# Mutating a minibinder against a phage head-tail connector protein

One arginine on the target met three side chains of the starting binder, pairing with two aspartates and resting against a phenylalanine. It belonged to a phage gp6-like head-tail connector protein from Brucellaceae, and its partner was a 92-residue minibinder. Every complex described here was predicted, and every effect on binding was judged by computation, not measured.

Target sequence: MVKLVTLEAVKRRQRIFHDDDDTDLDAMIEQASDIILNYINKSDPAWNDQTAPPLIQAAVLLQVGFMWANRGDADPLYAPADGYLDRRITSILYRYRKPVLA

Starting binder sequence: SEPIEQEFVDDSESVINRLVGRKMTEEEAEIVRRFLAAAREALRKGELGTDKKIRKLVKKHLGELLNEDQIDPLVFVVGVLYDAARKKMAAQ

That arginine, Arg13, bordered a nonpolar patch formed by target residues Pro54, Leu55, Ala58, Leu61, Leu62 and Ile92. The binder laid helix 4 across this patch, while helix 1 reached the target's Ser91, Tyr94 and Arg95. Each mutant was made from the best binder so far, called the template, and compared with it.

1. Leu81Met replaced a helix 4 leucine that sat against the target's Pro54 and Leu55. Relative to the template, the mutant was predicted to bind worse, so leucine stayed. No reliable bound arrangement emerged. A branched leucine may have fitted this surface better than the slimmer, more flexible methionine.

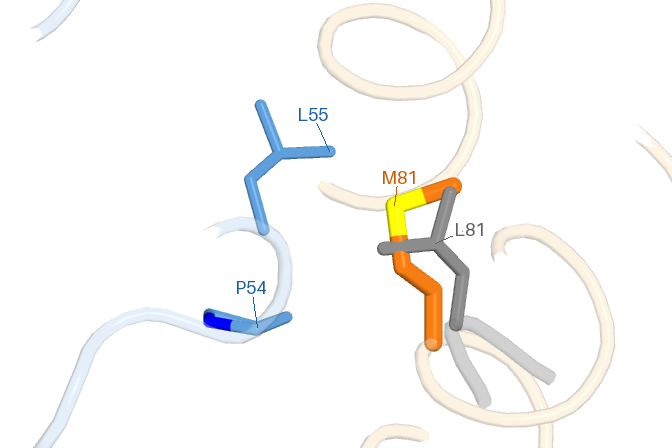
Leu81Met with target Pro54 and Leu55, showing the old side chain in gray, the new one in orange and target residues in blue. Throughout, dashed lines are the polar contacts of just the one model drawn; some don't hold up in repeat predictions, and the text doesn't count them.

2. Asp83Gly removed a helix 4 side chain that formed a salt bridge with target Arg13. With this mutation, the binder was expected to bind less strongly, and the template was kept. The mutant could not be placed with confidence. Glycine both removes the charge and tends to loosen helices, and either effect could have mattered.

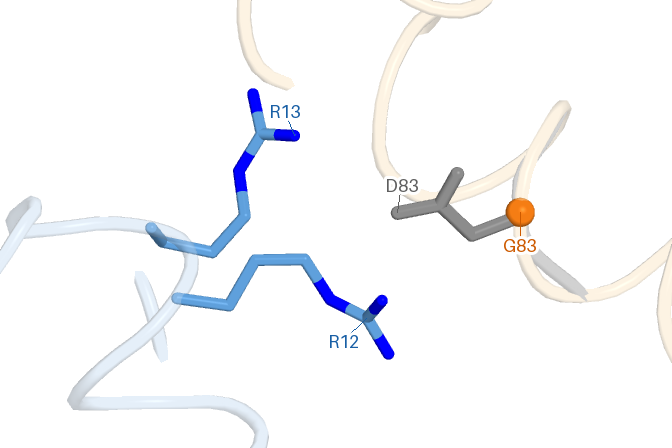
Asp83Gly, overlaid on the template's pose, with target Arg12 and Arg13.

3. Val15Ile enlarged a helix 1 residue that touched target Ile92. The change seemed to do little to predicted binding, and valine remained. Isoleucine kept that contact and also reached target Ser91, suggesting that there was room for another carbon but little reward for it.

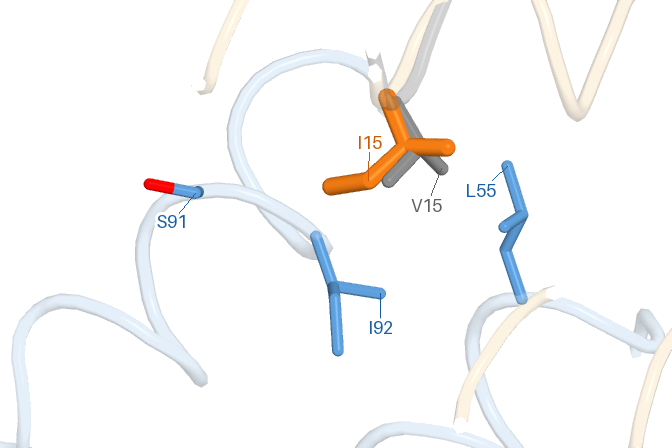
Val15Ile beside target Leu55, Ser91 and Ile92.

4. Asp51Glu lengthened the helix 3 acid that paired with target Arg13. Compared with the template, modelled binding was worse, and the mutation was dropped. The binder's placement became uncertain. Since the charge was unchanged, the reach or geometry of the side chain probably mattered.

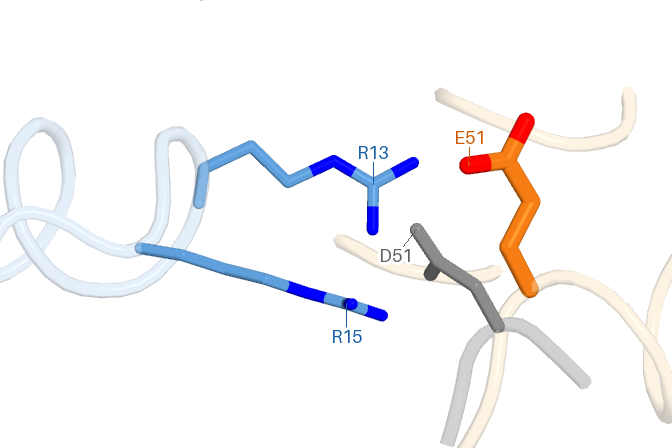
Asp51Glu with target Arg13 and Arg15.

5. Pro73Thr exchanged a helix 4 proline that leaned on target Arg88. So altered, the binder was predicted to bind far more strongly, and it became the template. Threonine touched the same arginine, so the contacts did not explain the gain. Proline lacks an amide hydrogen and constrains the backbone, and replacing it may have let the helix settle better.

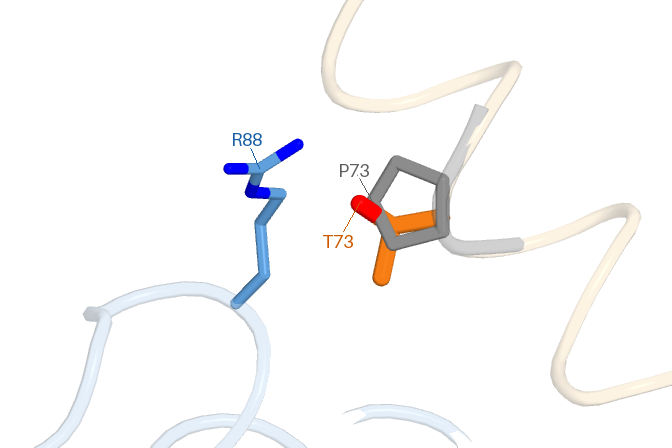
Pro73Thr next to target Arg88.

6. Asp69Glu/Ala84His changed two helix 4 positions: Asp69 had no consistent partner, and Ala84 touched target Pro54. The pair appeared to help predicted binding, and both mutations were carried forward. Glu69 now lay against target Arg88, while His84 stayed on Pro54. Longer reach or broader coverage could have contributed, but neither mutation was tested alone.

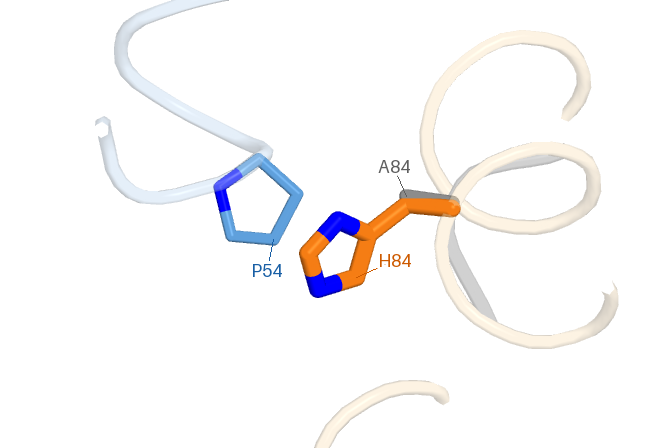
Ala84His beside target Pro54.

7. Asp51Glu/His84Glu altered the binder's helix 3 partner for target Arg13 and its helix 4 contact with target Pro54. Against the template, predicted binding was far worse, and neither mutation was kept. There was no dependable pose to inspect. Asp51Glu had already hurt alone, and a charge beside the nonpolar proline may have added to the cost.

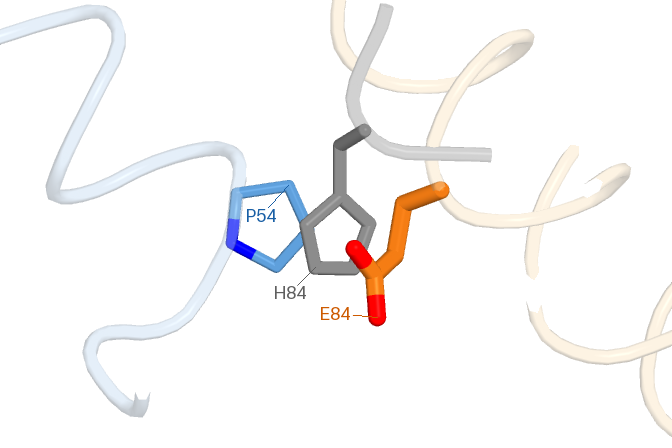
His84Glu beside target Pro54.

8. Phe76Leu removed the helix 4 ring that lay against target Arg13, Leu61 and Leu62. With leucine there, the binder was expected to bind about as strongly, so phenylalanine stayed. Leucine touched target Arg13, Ala58 and Leu62. Binder Val80 traded target Leu61 for Pro54, and binder Asp83 lost its bridge to Arg13. An aromatic ring was apparently not essential.

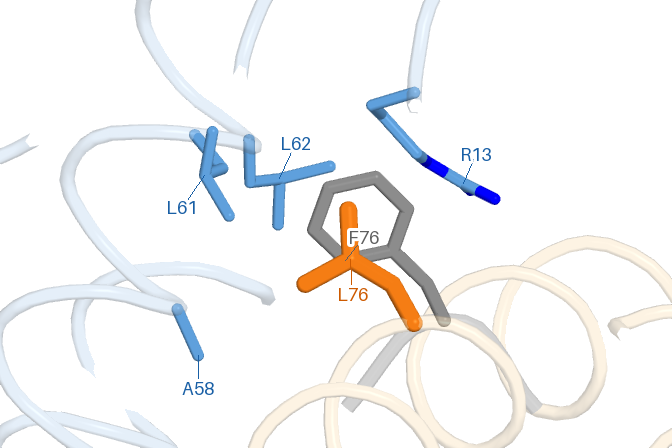
Phe76Leu among target Arg13, Ala58, Leu61 and Leu62.

9. Ser14Pro replaced a helix 1 serine that only grazed target Arg95. The change seemed neutral in the prediction and was not adopted. Proline made no lasting contact, while binder Val15 picked up target Leu55. Proline often disrupts helices, and the contacts did not clearly explain why it was tolerated here.

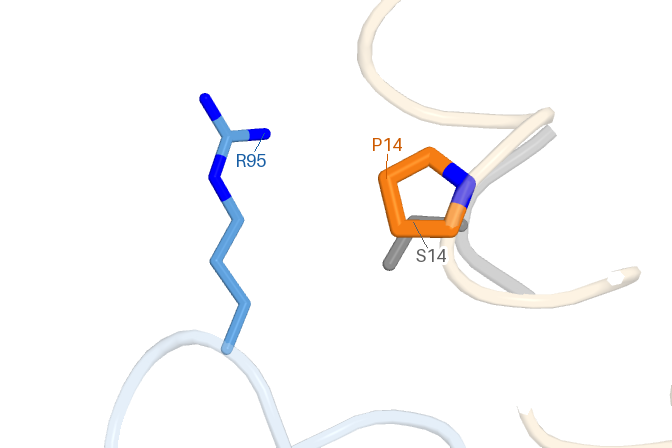
Ser14Pro with target Arg95.

10. Gly49Glu/Val80Phe changed a loop glycine, which made a backbone hydrogen bond with target Arg12, and a helix 4 valine seated on target Ala58 and Leu61. Relative to the template, computed binding was far worse, and the pair was discarded. No trustworthy complex was obtained. The ring may have crowded the patch, or the loop may have needed glycine's flexibility.

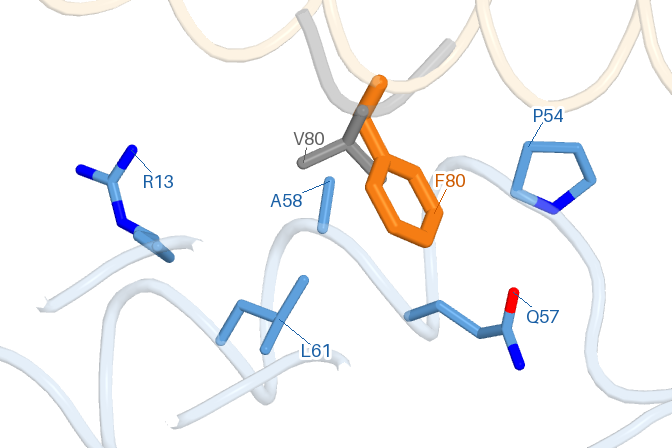
Val80Phe with target Arg13, Pro54, Gln57, Ala58 and Leu61.

11. Asp51Leu put a nonpolar side chain in place of the helix 3 acid that bridged to target Arg13. This mutant was predicted to bind far less strongly, so aspartate stayed. Leucine found no steady partner. Binder Val80 left target Leu61 and binder Asp83 lost a bridge to target Arg12, although binder Glu69 gained one to target Arg88. Together with the glutamate result, this suggested that position 51 needed both negative charge and short length.

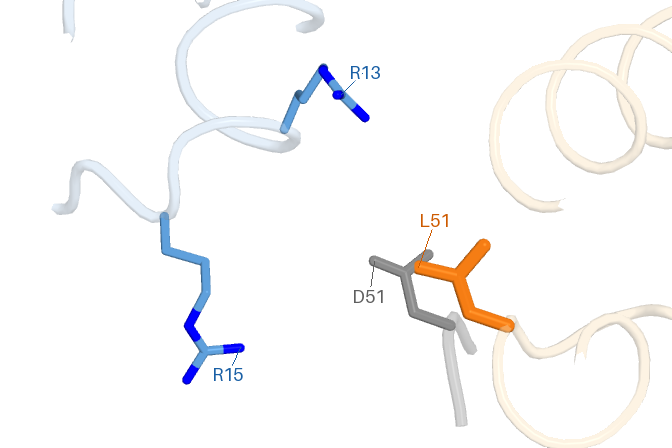
Asp51Leu with target Arg13 and Arg15.

12. Arg18Gly removed a long helix 1 side chain that rested on target Ser91 and Tyr94. The change seemed to help modelled binding, and the mutant became the template. Gly18 formed a backbone hydrogen bond with Ser91, binder Leu19 reached that same serine, and binder Thr73 met target Ile92. Losing the bulk may have let the helix approach more closely, outweighing the loss of binder Asp83's bridge to target Arg12.

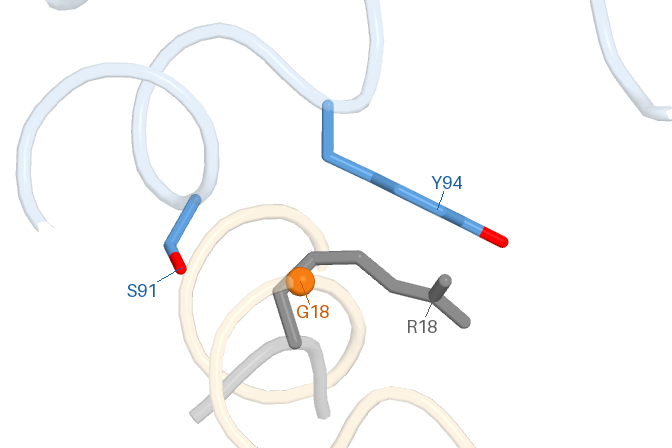
Arg18Gly beside target Ser91 and Tyr94.

13. Val77Leu enlarged a helix 4 residue nestled against target Ala58 and Ile92. Compared with the template, the mutant was predicted to bind far worse, and valine was retained. Leucine kept both partners, and binder Val15 gained Ile92. However, binder Asp10 and Ser14 lost target Arg95, and binder Leu19 lost target Ser91. Extra bulk on helix 4 may have nudged helix 1 out of position.

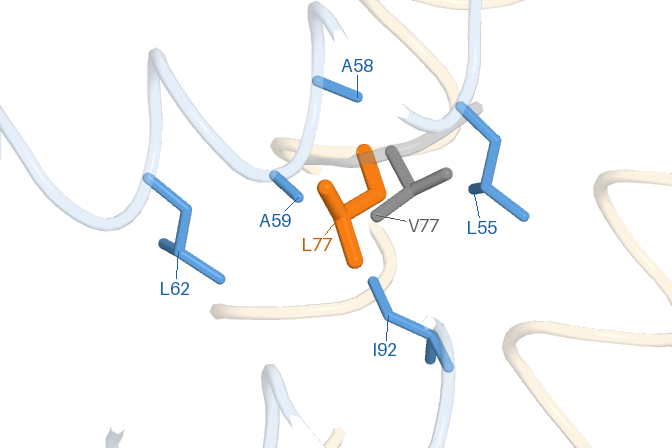
Val77Leu among target Leu55, Ala58, Ala59, Leu62 and Ile92.

14. Gly79Gln added a side chain where helix 4 made a backbone hydrogen bond with target Arg13. The resulting binder was expected to bind about as strongly, and the template stood. Glutamine had no regular contact, and small changes appeared elsewhere, including binder Val80 moving from target Leu61 to Pro54. The glycine's hydrogen bond was apparently dispensable.

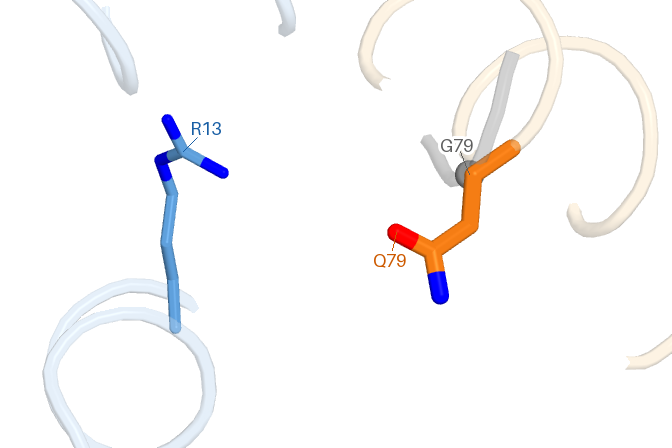
Gly79Gln with target Arg13.

15. Asp11Glu/Val77Ile lengthened a helix 1 acid that touched target Leu55 and paired with Arg95, along with the helix 4 valine on target Ala58 and Ile92. The combination appeared to hurt predicted binding badly and was rejected. Glu11 kept Leu55 but lost the salt bridge, while Ile77 added target Leu62. The binder shifted, and its Asp10, Leu19 and Thr73 lost contacts. Crowding at position 77 would fit the leucine result, but either mutation could have been responsible.

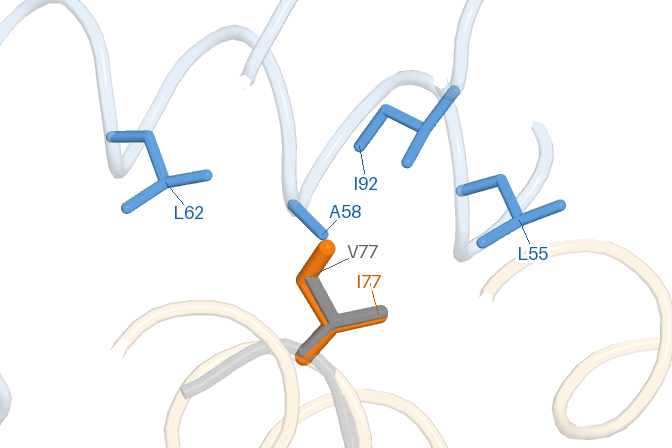
Val77Ile among target Leu55, Ala58, Leu62 and Ile92.

16. Asn17Met replaced a polar helix 1 residue that lay against target Tyr94. Relative to the template, predicted binding was about the same, and asparagine stayed. Methionine touched the same tyrosine, suggesting that a more hydrophobic side chain offered little advantage here.

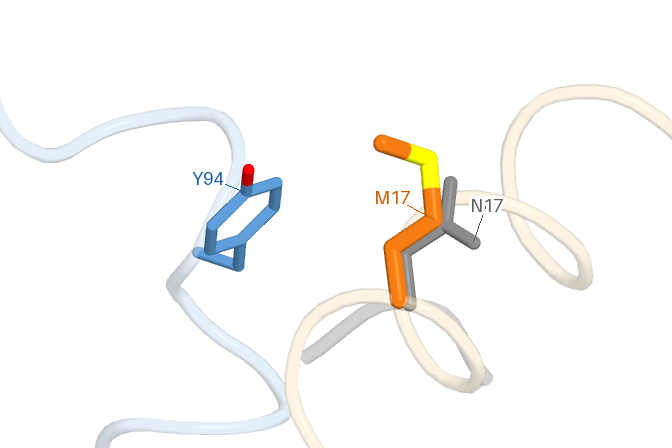
Asn17Met next to target Tyr94.

17. Phe76Lys/Asp83His changed two helix 4 partners of target Arg13: the ring that also covered target Leu61 and Leu62, and the bridging acid. With both mutations, the binder was expected to bind far less strongly, and neither was kept. Lys76 merely brushed Arg13 and Leu62, and His83 hardly reached target Arg12. Binder Ser14, Gly18 and Thr73 also lost contacts. Adding positive charge near an arginine while removing an acid was plausibly costly, though the effects were not separated.

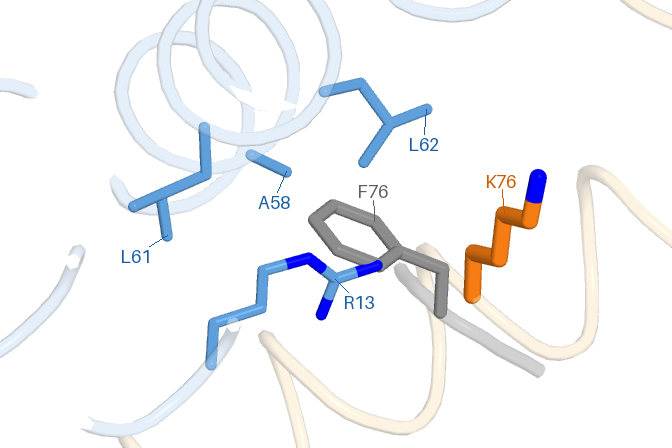
Phe76Lys with target Arg13, Ala58, Leu61 and Leu62.

18. Gly18Phe/Asp83Lys placed a ring at the helix 1 position hydrogen-bonded to target Ser91 and reversed the helix 4 charge facing target Arg13. The pair seemed to hurt computed binding severely, leaving the template unchanged. The mutant had no convincing placement. Crowding near Ser91 and repulsion from Arg13 were both reasonable explanations.

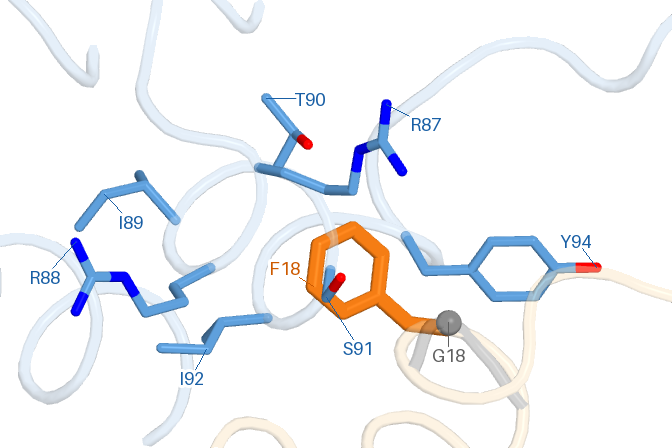
Gly18Phe, overlaid on the template's pose, with target residues including Arg88, Ser91, Ile92 and Tyr94.

The best design was mutant 12, which carried Arg18Gly/Asp69Glu/Pro73Thr/Ala84His. It was predicted to bind far better than the starting binder, and its interface was modelled with confidence.

Final binder sequence: SEPIEQEFVDDSESVINGLVGRKMTEEEAEIVRRFLAAAREALRKGELGTDKKIRKLVKKHLGELLNEEQIDTLVFVVGVLYDHARKKMAAQ

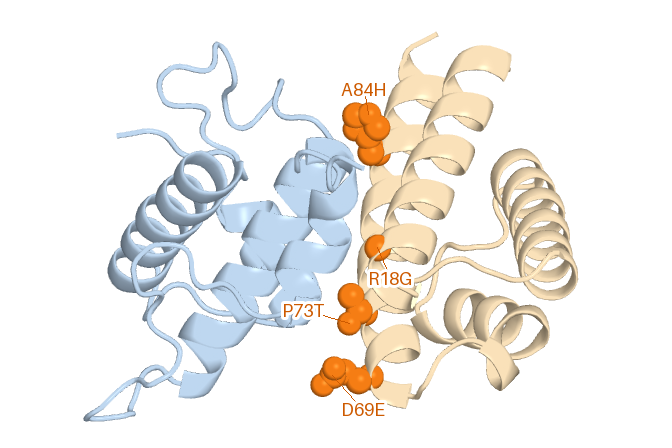
The final complex, with the target in pale blue, the binder in pale orange and side chains that differ from the start as orange spheres.

For this target, the predictions favored a closely fitted nonpolar face on binder helix 4, with Phe76, Val77, Val80 and Leu81 covering the patch around target Ala58. Leucine served about as well at 76 and did better than methionine at 81. Valine was preferred at 77 and 80, where every mutant with a larger residue fared far worse, although only Val77Leu was tested alone. Threonine in place of proline at 73 brought the largest gain, and Glu69 with His84 helped as a pair.

Around target Arg13, the predictions favored aspartate at binder positions 51 and 83. Even glutamate was a poor substitute at 51, although Asp51 was not among the final design's steady contacts. Mutants that removed these acids or brought lysine nearby all lost ground.

On helix 1, the favored design kept Asp11 paired with target Arg95 and had glycine at 18 against target Ser91, where bulk seemed best avoided. Binder positions 14, 15 and 17, like 79 on helix 4, each tolerated the one substitution tried without a predicted gain.